# Fitting a nanobody to the strands of a DUF4625 protein

A site built largely of β-strands poses a double chemical problem. Exposed backbone amides and carbonyls need hydrogen-bond partners at the right distance and angle, while the aromatic, aliphatic and charged side chains around them each need a suitable neighbour. The target here, a DUF4625 domain-containing protein from an Ignavibacteria bacterium, presents such a site to a nanobody.

Target sequence: MRMILISFFLPLLFLSCSREKQVDFRIYDLDIYSIPIDEESTQQEVYASAKVEGFKTISENGNYKFHILLEADLITPDNKVVQSIARLDTTGVQSEKFGKYLNLEVSFILDEKYPLGKYQILLRGKDLMNNKVSEKRQEFTLD

Starting nanobody: EVQLVESGGGLVQAGGSLRLSCVASGIPISNNKMAWYRQPPGNERDWVATIRPLRTEYADSVKGRFTVSRDNAKNTLYLQMNSLEPEDTATYYCWDNAFDIWGQGTLVTVSS

Co-folded model of the target and the binder:
Amino acid sequence: MRMILISFFLPLLFLSCSREKQVDFRIYDLDIYSIPIDEESTQQEVYASAKVEGFKTISENGNYKFHILLEADLITPDNKVVQSIARLDTTGVQSEKFGKYLNLEVSFILDEKYPLGKYQILLRGKDLMNNKVSEKRQEFTLD
Amino acid sequence: EVQLVESGGGLVQAGGSLRLSCVASGIPISNNKMAWYRQPPGNERDWVATIRPLRTEYADSVKGRFTVSRDNAKNTLYLQMNSLEPEDTATYYCWDNAFDIWGQGTLVTVSS
């Protein structure tokens, strides 16, 4: 006589909480370059270009909004600091979620009183939606 | 939805003028690096002009003939094209650096 034990394994339905990868507010891929103001100028316009990700978006009247402040500090070859030599205050609003990053750029002019040599940019970011901060440092040569 | 829409292209005789518009949605353009590019028929996309908060730059082939500008109240980038030549025939594209996005383009045909 065969005894058939039918064991019904009810699969445990895990509520799959889609754990979105947490991305911290950060600045990356900082690239610095300069362009003379004109053909005969000793003045250079310096650009600091970077990617910014992990910024908070908030819902506002059926739209998403972000708000980011970037500031650049210049470190001279003799380690003096020119604080907030460039500033960008930027925002955006749309009905869809924003992408993962923005390309942001700040610029400033170095006149002839700035000697040739190795400089640094400290690019400081603040997410004005949640007050989180990030920074990135990059060397460049004024030659 | 962040997007760029170009308009103002068409057929024009050599020596004529056109003004192109690029209307941005979902972002303010006032502080952005933006550019115009063009793609001649059968060729690669060429840089035309760049606008930044404090600077405009032009390709040598268009200097003195083209002017890039923006109207912050209308969130619109412009390209004023004067003294058009047949070599200016192309599809013109607006580009925004912050979002790395392109418009769909507007066709300019310059006849001799």

All structures are predicted, and every change in binding is a computed judgement of those structures, not a measurement. Residues are numbered sequentially along each chain, not by an antibody convention.

At the start, the binder's N-terminus and CDR1 lie along target residues Val93 to Glu96, its CDR2 arginines meet target Glu45 and Glu105, and its CDR3 sits beside target Asn103. Each mutant is compared with the baseline, the best design up to that point.

## 1. G26L and R52K

The first mutant combines G26L in CDR1 with R52K in CDR2 and is far inferior by the score. In the baseline, Gly26 pairs its backbone with that of target Val93, while Arg52 hydrogen-bonds to target Tyr33, rests against Tyr47 and forms a salt bridge with Glu105. The mutant cannot be placed reliably on the target, and neither substitution can be singled out as the cause.

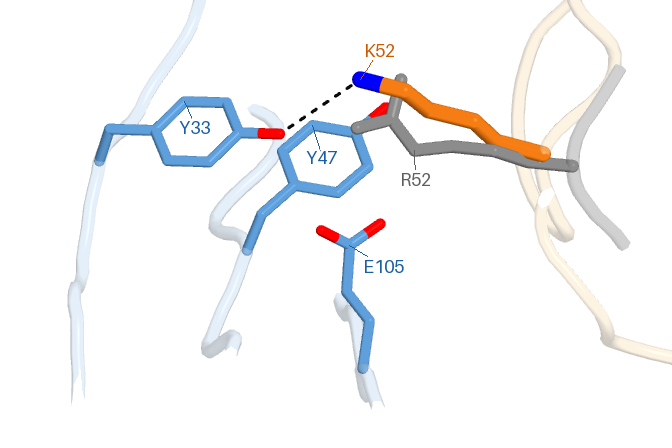
R52K beside target Tyr33, Tyr47 and Glu105, with the old side chain in gray, the new one in orange and target residues in blue. The close-ups each come from a single predicted structure, whose polar contacts are dashed; the description keeps to bonds found in a majority of the models.

## 2. R52P

By the score, R52P alone is far inferior. No dependable binding geometry emerges. Proline has neither the charge to pair with target Glu105 nor a donor for Tyr33, and its ring may also distort the CDR2 backbone.

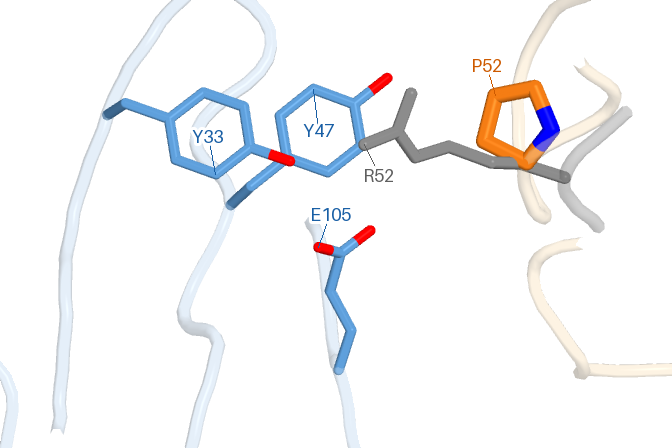
R52P with target Tyr33, Tyr47 and Glu105.

## 3. N97L and A98S

The CDR3 pair N97L and A98S is inferior by the score. Ser98 keeps alanine's backbone hydrogen bond with target Asn103, but Leu97 loses asparagine's and only grazes that residue. The binder shifts, parting its Arg55 from a hydrogen bond with target Tyr47 and its Phe99 from target Phe98. The local loss is at position 97, though either substitution could contribute.

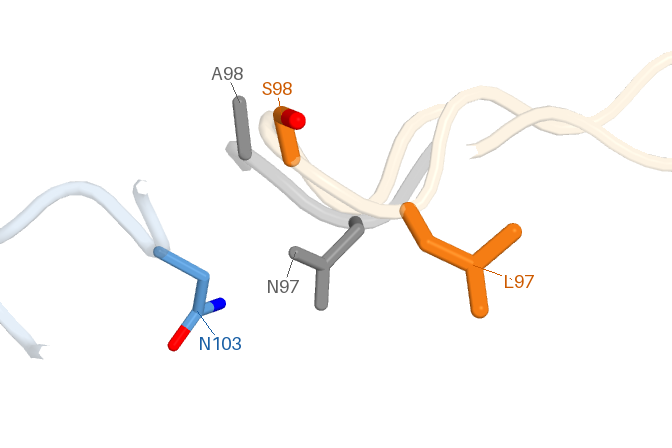
N97L and A98S beside target Asn103.

## 4. R52L

R52L gives a mutant that is inferior to the baseline by the score. Leucine still lies against target Tyr47, but the bonds to Tyr33 and Glu105 disappear, as does binder Arg55's hydrogen bond to Tyr47. New packing by binder Leu54 on target Tyr47 and Ser107 apparently cannot repay these polar losses.

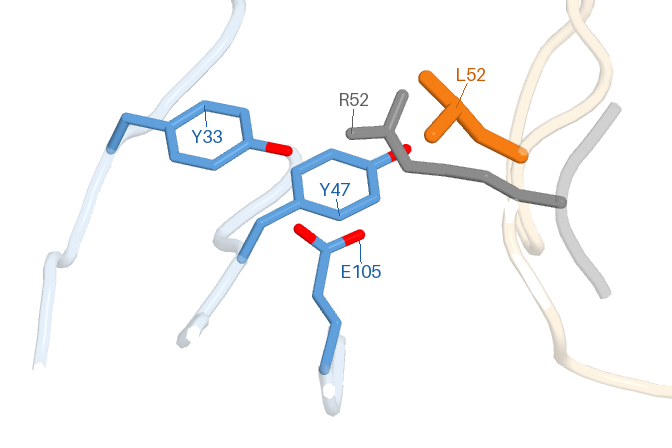
R52L among target Tyr33, Tyr47 and Glu105.

## 5. R52S

With R52S, the design is again inferior by the score. Serine is polar but short, and scarcely reaches target Tyr47 and Glu105. Once more, binder Leu54 gains packing while Arg55 loses its bond to target Tyr47. Taken with the leucine result, this suggests that position 52 benefits from length and positive charge together.

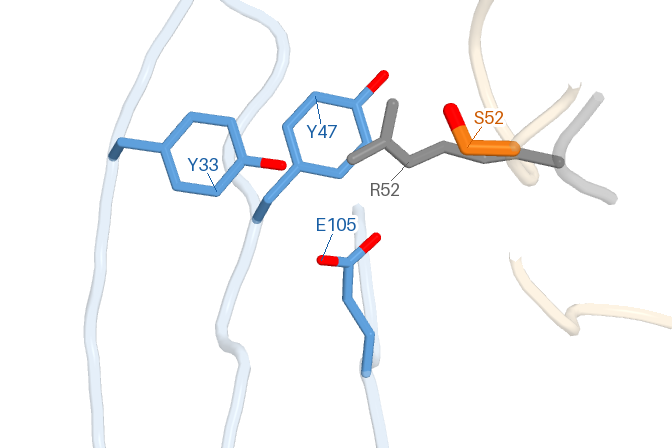
R52S with target Tyr33, Tyr47 and Glu105.

## 6. P28T and A98V

Pairing P28T in CDR1 with A98V in CDR3 is superior by the score. Pro28 only brushes target Thr91 and Gly92, and Thr28 makes no consistent contact here. Val98 retains the backbone bond with target Asn103, and binder Asp100 gains contact with target Tyr101.

Both new residues are β-branched and favor extended backbones, which may suit a site made of strands, but their contributions cannot be separated. Both enter the baseline.

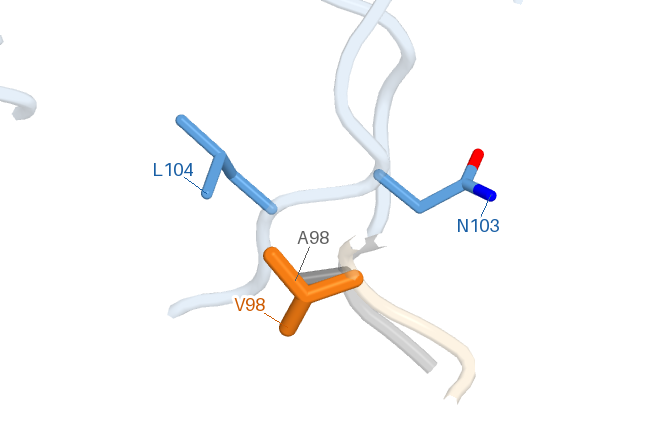
A98V beside target Asn103 and Leu104.

## 7. R55K and N97R

The mutant carrying R55K in CDR2 and N97R in CDR3 is far inferior by the score. Baseline Arg55 touches target Ile35, forms a salt bridge with Glu45, and hydrogen-bonds to Tyr47 and the Pro36 backbone. Binder Asn97 bonds through its backbone to target Asn103.

The mutant has no trustworthy placement. Lysine may be unable to reproduce arginine's spread of hydrogen bonds, or Arg97 may be too bulky, but neither explanation is tested alone.

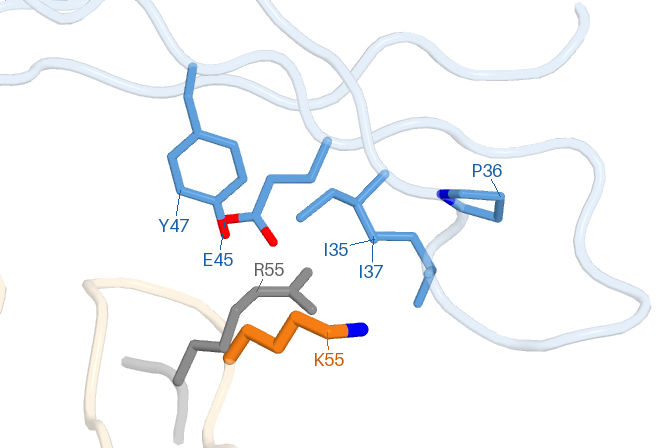
R55K among target Ile35, Pro36, Ile37, Glu45 and Tyr47.

## 8. D100L

In CDR3, D100L proves far inferior by the score. Aspartate both hydrogen-bonds to target Tyr101 and rests against it, whereas the leucine mutant yields no convincing complex. Leucine's side chain cannot accept that bond, although an effect on the loop's shape is also possible.

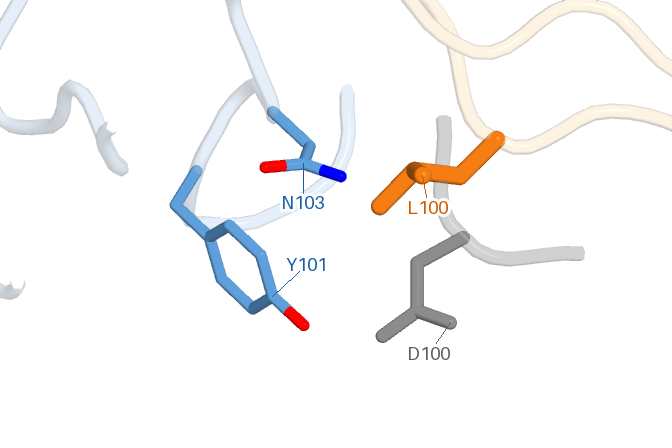
D100L near target Tyr101 and Asn103.

## 9. P53Q

In CDR2, P53Q is superior by the score. Proline makes no lasting contact, while glutamine hydrogen-bonds to the backbones of target Arg87 and Ser107 and lies against Val106. Its long, neutral amide can both donate and accept, which plausibly suits exposed backbone groups.

The binder shifts, gaining backbone bonds from Glu1 and Val2 to target Gln94 and giving up Asp100's contacts with target Tyr101, so those contacts are evidently dispensable in this arrangement. Gln53 is carried forward.

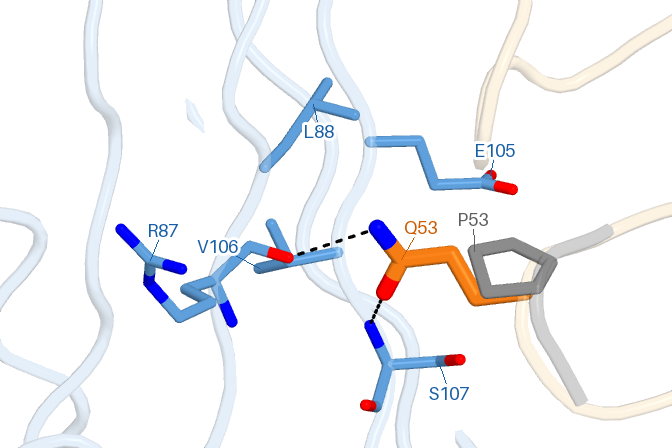
P53Q, with the old binder laid onto the new pose, beside target Arg87, Leu88, Glu105, Val106 and Ser107.

## 10. Q53D

Changing the same position again, Q53D is inferior by the score. Aspartate keeps none of glutamine's contacts, and the binder slides so that Gly26 pairs with target Ser95 and Val2 with target Glu96. A shorter side chain that cannot donate hydrogen bonds probably fails to bridge the same backbone groups.

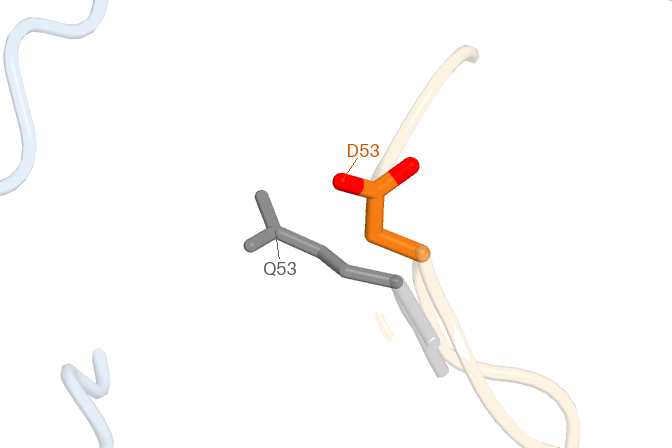
Q53D, with the old binder laid onto the new pose and no target residue close enough to draw.

## 11. I27F

The CDR1 substitution I27F is inferior by the score. Isoleucine nestles against target Phe66 and Gly92, but phenylalanine merely skims Thr91. Neighbouring binder Thr28 also loses the backbone pairing that it now makes with target Thr91 in the baseline. The larger ring seems to fit poorly and disturb this stretch.

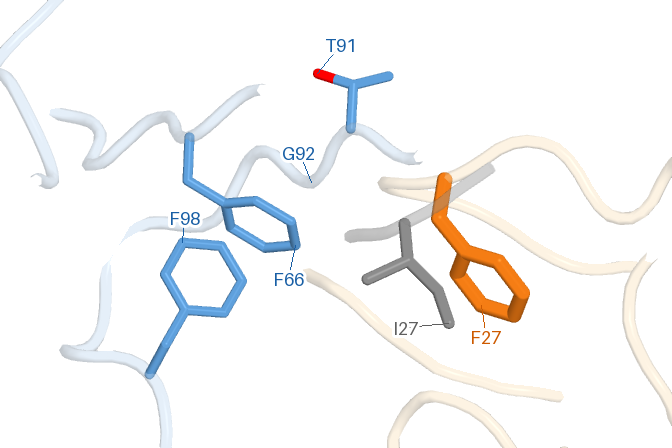
I27F with target Phe66, Thr91, Gly92 and Phe98.

## 12. N97T

By the score, N97T in CDR3 is far inferior. Baseline Asn97 bonds twice to target Asn103, through its backbone and through its side chain, and threonine keeps only the backbone bond. Binder Glu1 and Val2 also lose their bonds to target Gln94, and Ile27 leaves target Phe66. Asparagine's amide may therefore help position more than its own loop.

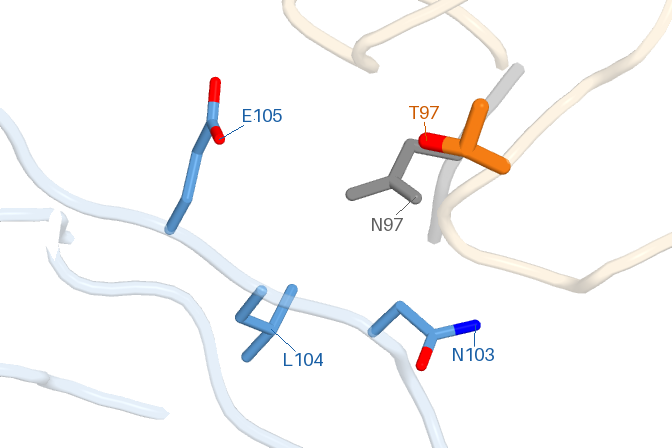
N97T beside target Asn103, Leu104 and Glu105.

## 13. N97D

N97D, which nearly preserves the side chain's shape, is also far inferior by the score. The binder's backbone bond to target Asn103 survives, but the side-chain bond does not. Despite some gains elsewhere, binder Ile27 again loses target Phe66. Aspartate replaces the amide NH₂ with a charged oxygen, suggesting that a neutral, well-placed donor matters more than size.

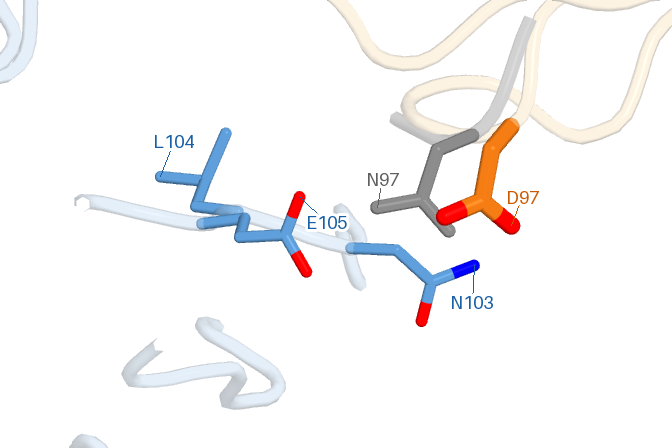
N97D beside target Asn103, Leu104 and Glu105.

## 14. G26R and L54A

Together, G26R in CDR1 and L54A in CDR2 are far inferior by the score. Arg26 preserves the backbone pairing with target Val93, though the binder's N-terminus loses contacts with target Gln94 and Phe98. Leu54 covers target Glu45, Ser107, Phe108 and Ile109, of which alanine reaches only Ile109. Either crowding near position 26 or lost packing at position 54 could be responsible.

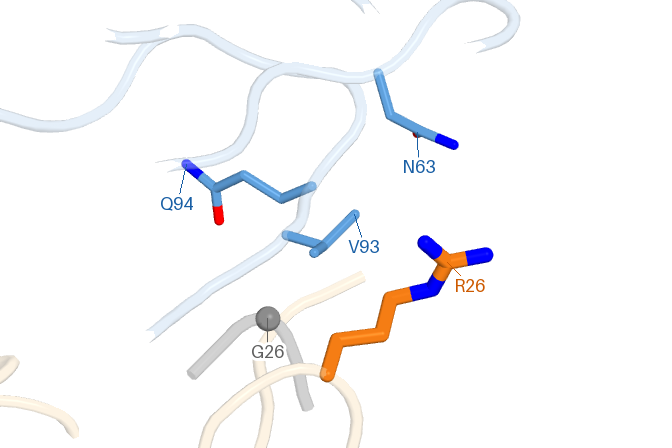
G26R near target Asn63, Val93 and Gln94.

## 15. F99L

The CDR3 substitution F99L is superior by the score. Phenylalanine contacts target Phe66, Phe98, Gly99 and Leu102, while leucine keeps just the two aromatic partners. Elsewhere, binder Glu1 trades a bond to target Gln94 for one to Ser95, Val2 gains packing, and Ile27 and Thr28 lose some. These mixed changes do not clearly explain the gain. Leu99 joins the baseline.

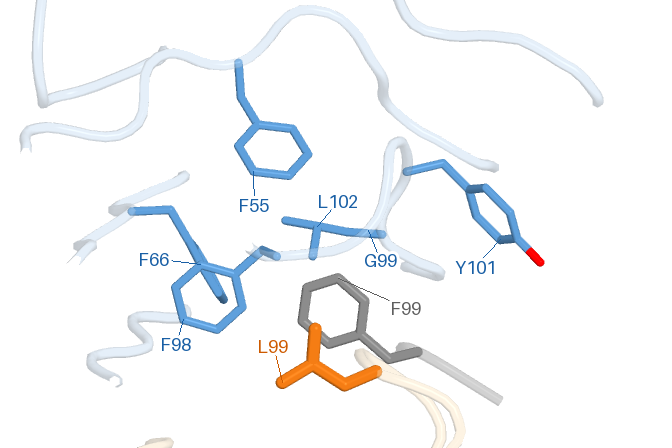
F99L among target Phe55, Phe66, Phe98, Gly99, Tyr101 and Leu102.

## 16. L99I

L99I is about level with the baseline by the score. Isoleucine meets the same target rings, Phe66 and Phe98, so this patch appears tolerant of where the side chain branches. The baseline keeps leucine.

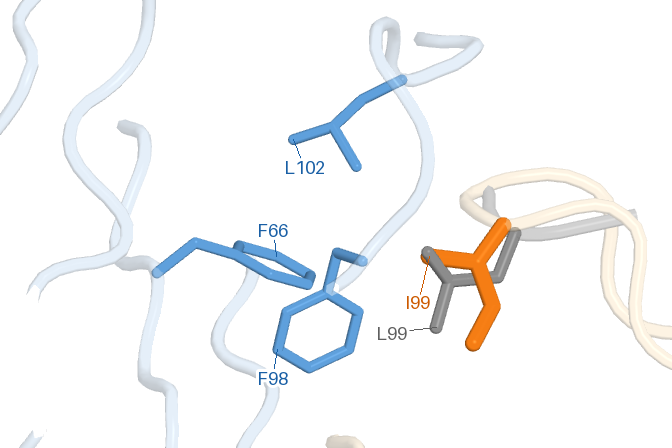
L99I with target Phe66, Phe98 and Leu102.

## 17. G26P and R52S

Combining G26P with R52S is far inferior by the score. Proline, which has no backbone NH, touches target Val93 without forming glycine's hydrogen bond. Ser52 hardly reaches target Tyr47 or Glu105, and binder Lys33 takes up a salt bridge with Glu105. R52S alone costs less in mutant 5, hinting that proline adds to the damage, although the baselines differ.

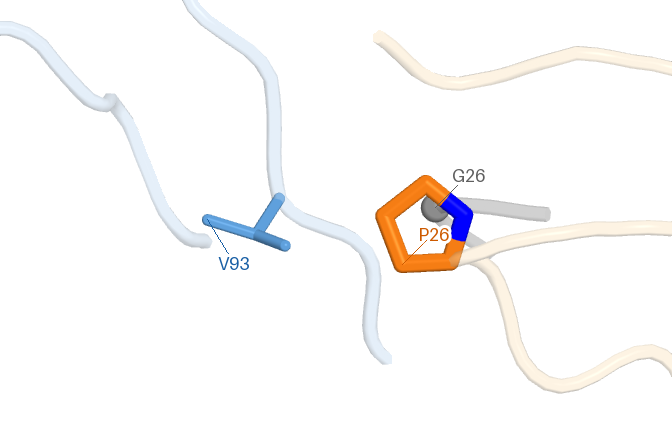
G26P beside target Val93.

## What this target wants from a binder

The best design is mutant 15, carrying P28T, P53Q, A98V and F99L. It is far superior to the start by the score, and its interface is predicted with confidence.

Final nanobody: EVQLVESGGGLVQAGGSLRLSCVASGITISNNKMAWYRQPPGNERDWVATIRQLRTEYADSVKGRFTVSRDNAKNTLYLQMNSLEPEDTATYYCWDNVLDIWGQGTLVTVSS

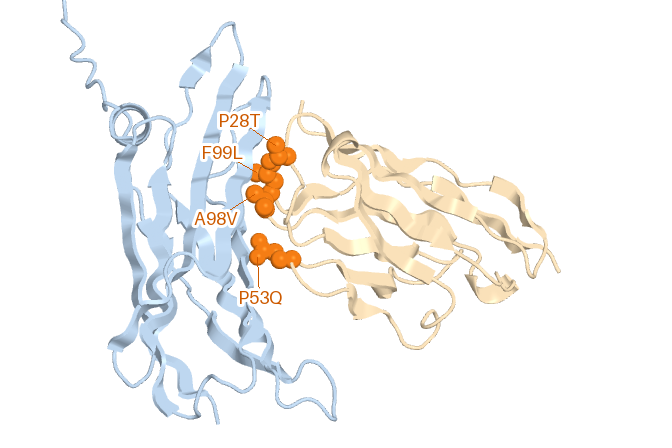
The final complex, with the target in pale blue, the binder in pale orange and side chains that differ from the start as orange spheres.

The predictions favor a binder that hydrogen-bonds to the strands through its own backbone: Val2, Gly26 and Thr28 to target Gln94, Val93 and Thr91, and Asn97 and Val98 to target Asn103. Thr28 and Val98 are supported only as a pair, with valine also packing against target Leu102 and Leu104. Asparagine is strongly preferred to threonine or aspartate at position 97, even though its side-chain bond does not appear in the final complex.

In CDR2, they favor long hydrogen-bond donors: Arg52 for target Glu105, Arg55 for target Glu45 and Tyr47, and neutral Gln53 for the target backbone at Arg87, Glu105 and Ser107. Medium-sized aliphatic side chains suit the other key binder positions, with isoleucine at 27, leucine or isoleucine at 99 against target Phe66 and Phe98, and probably leucine at 54 against target Phe108 and Ile109.

The predictions disfavor short or uncharged residues at binder position 52, aspartate at 53, phenylalanine at 27 and leucine at 100. They also lean toward leaving Gly26, Leu54 and Arg55 alone, with less certainty, since those positions change only in double mutants.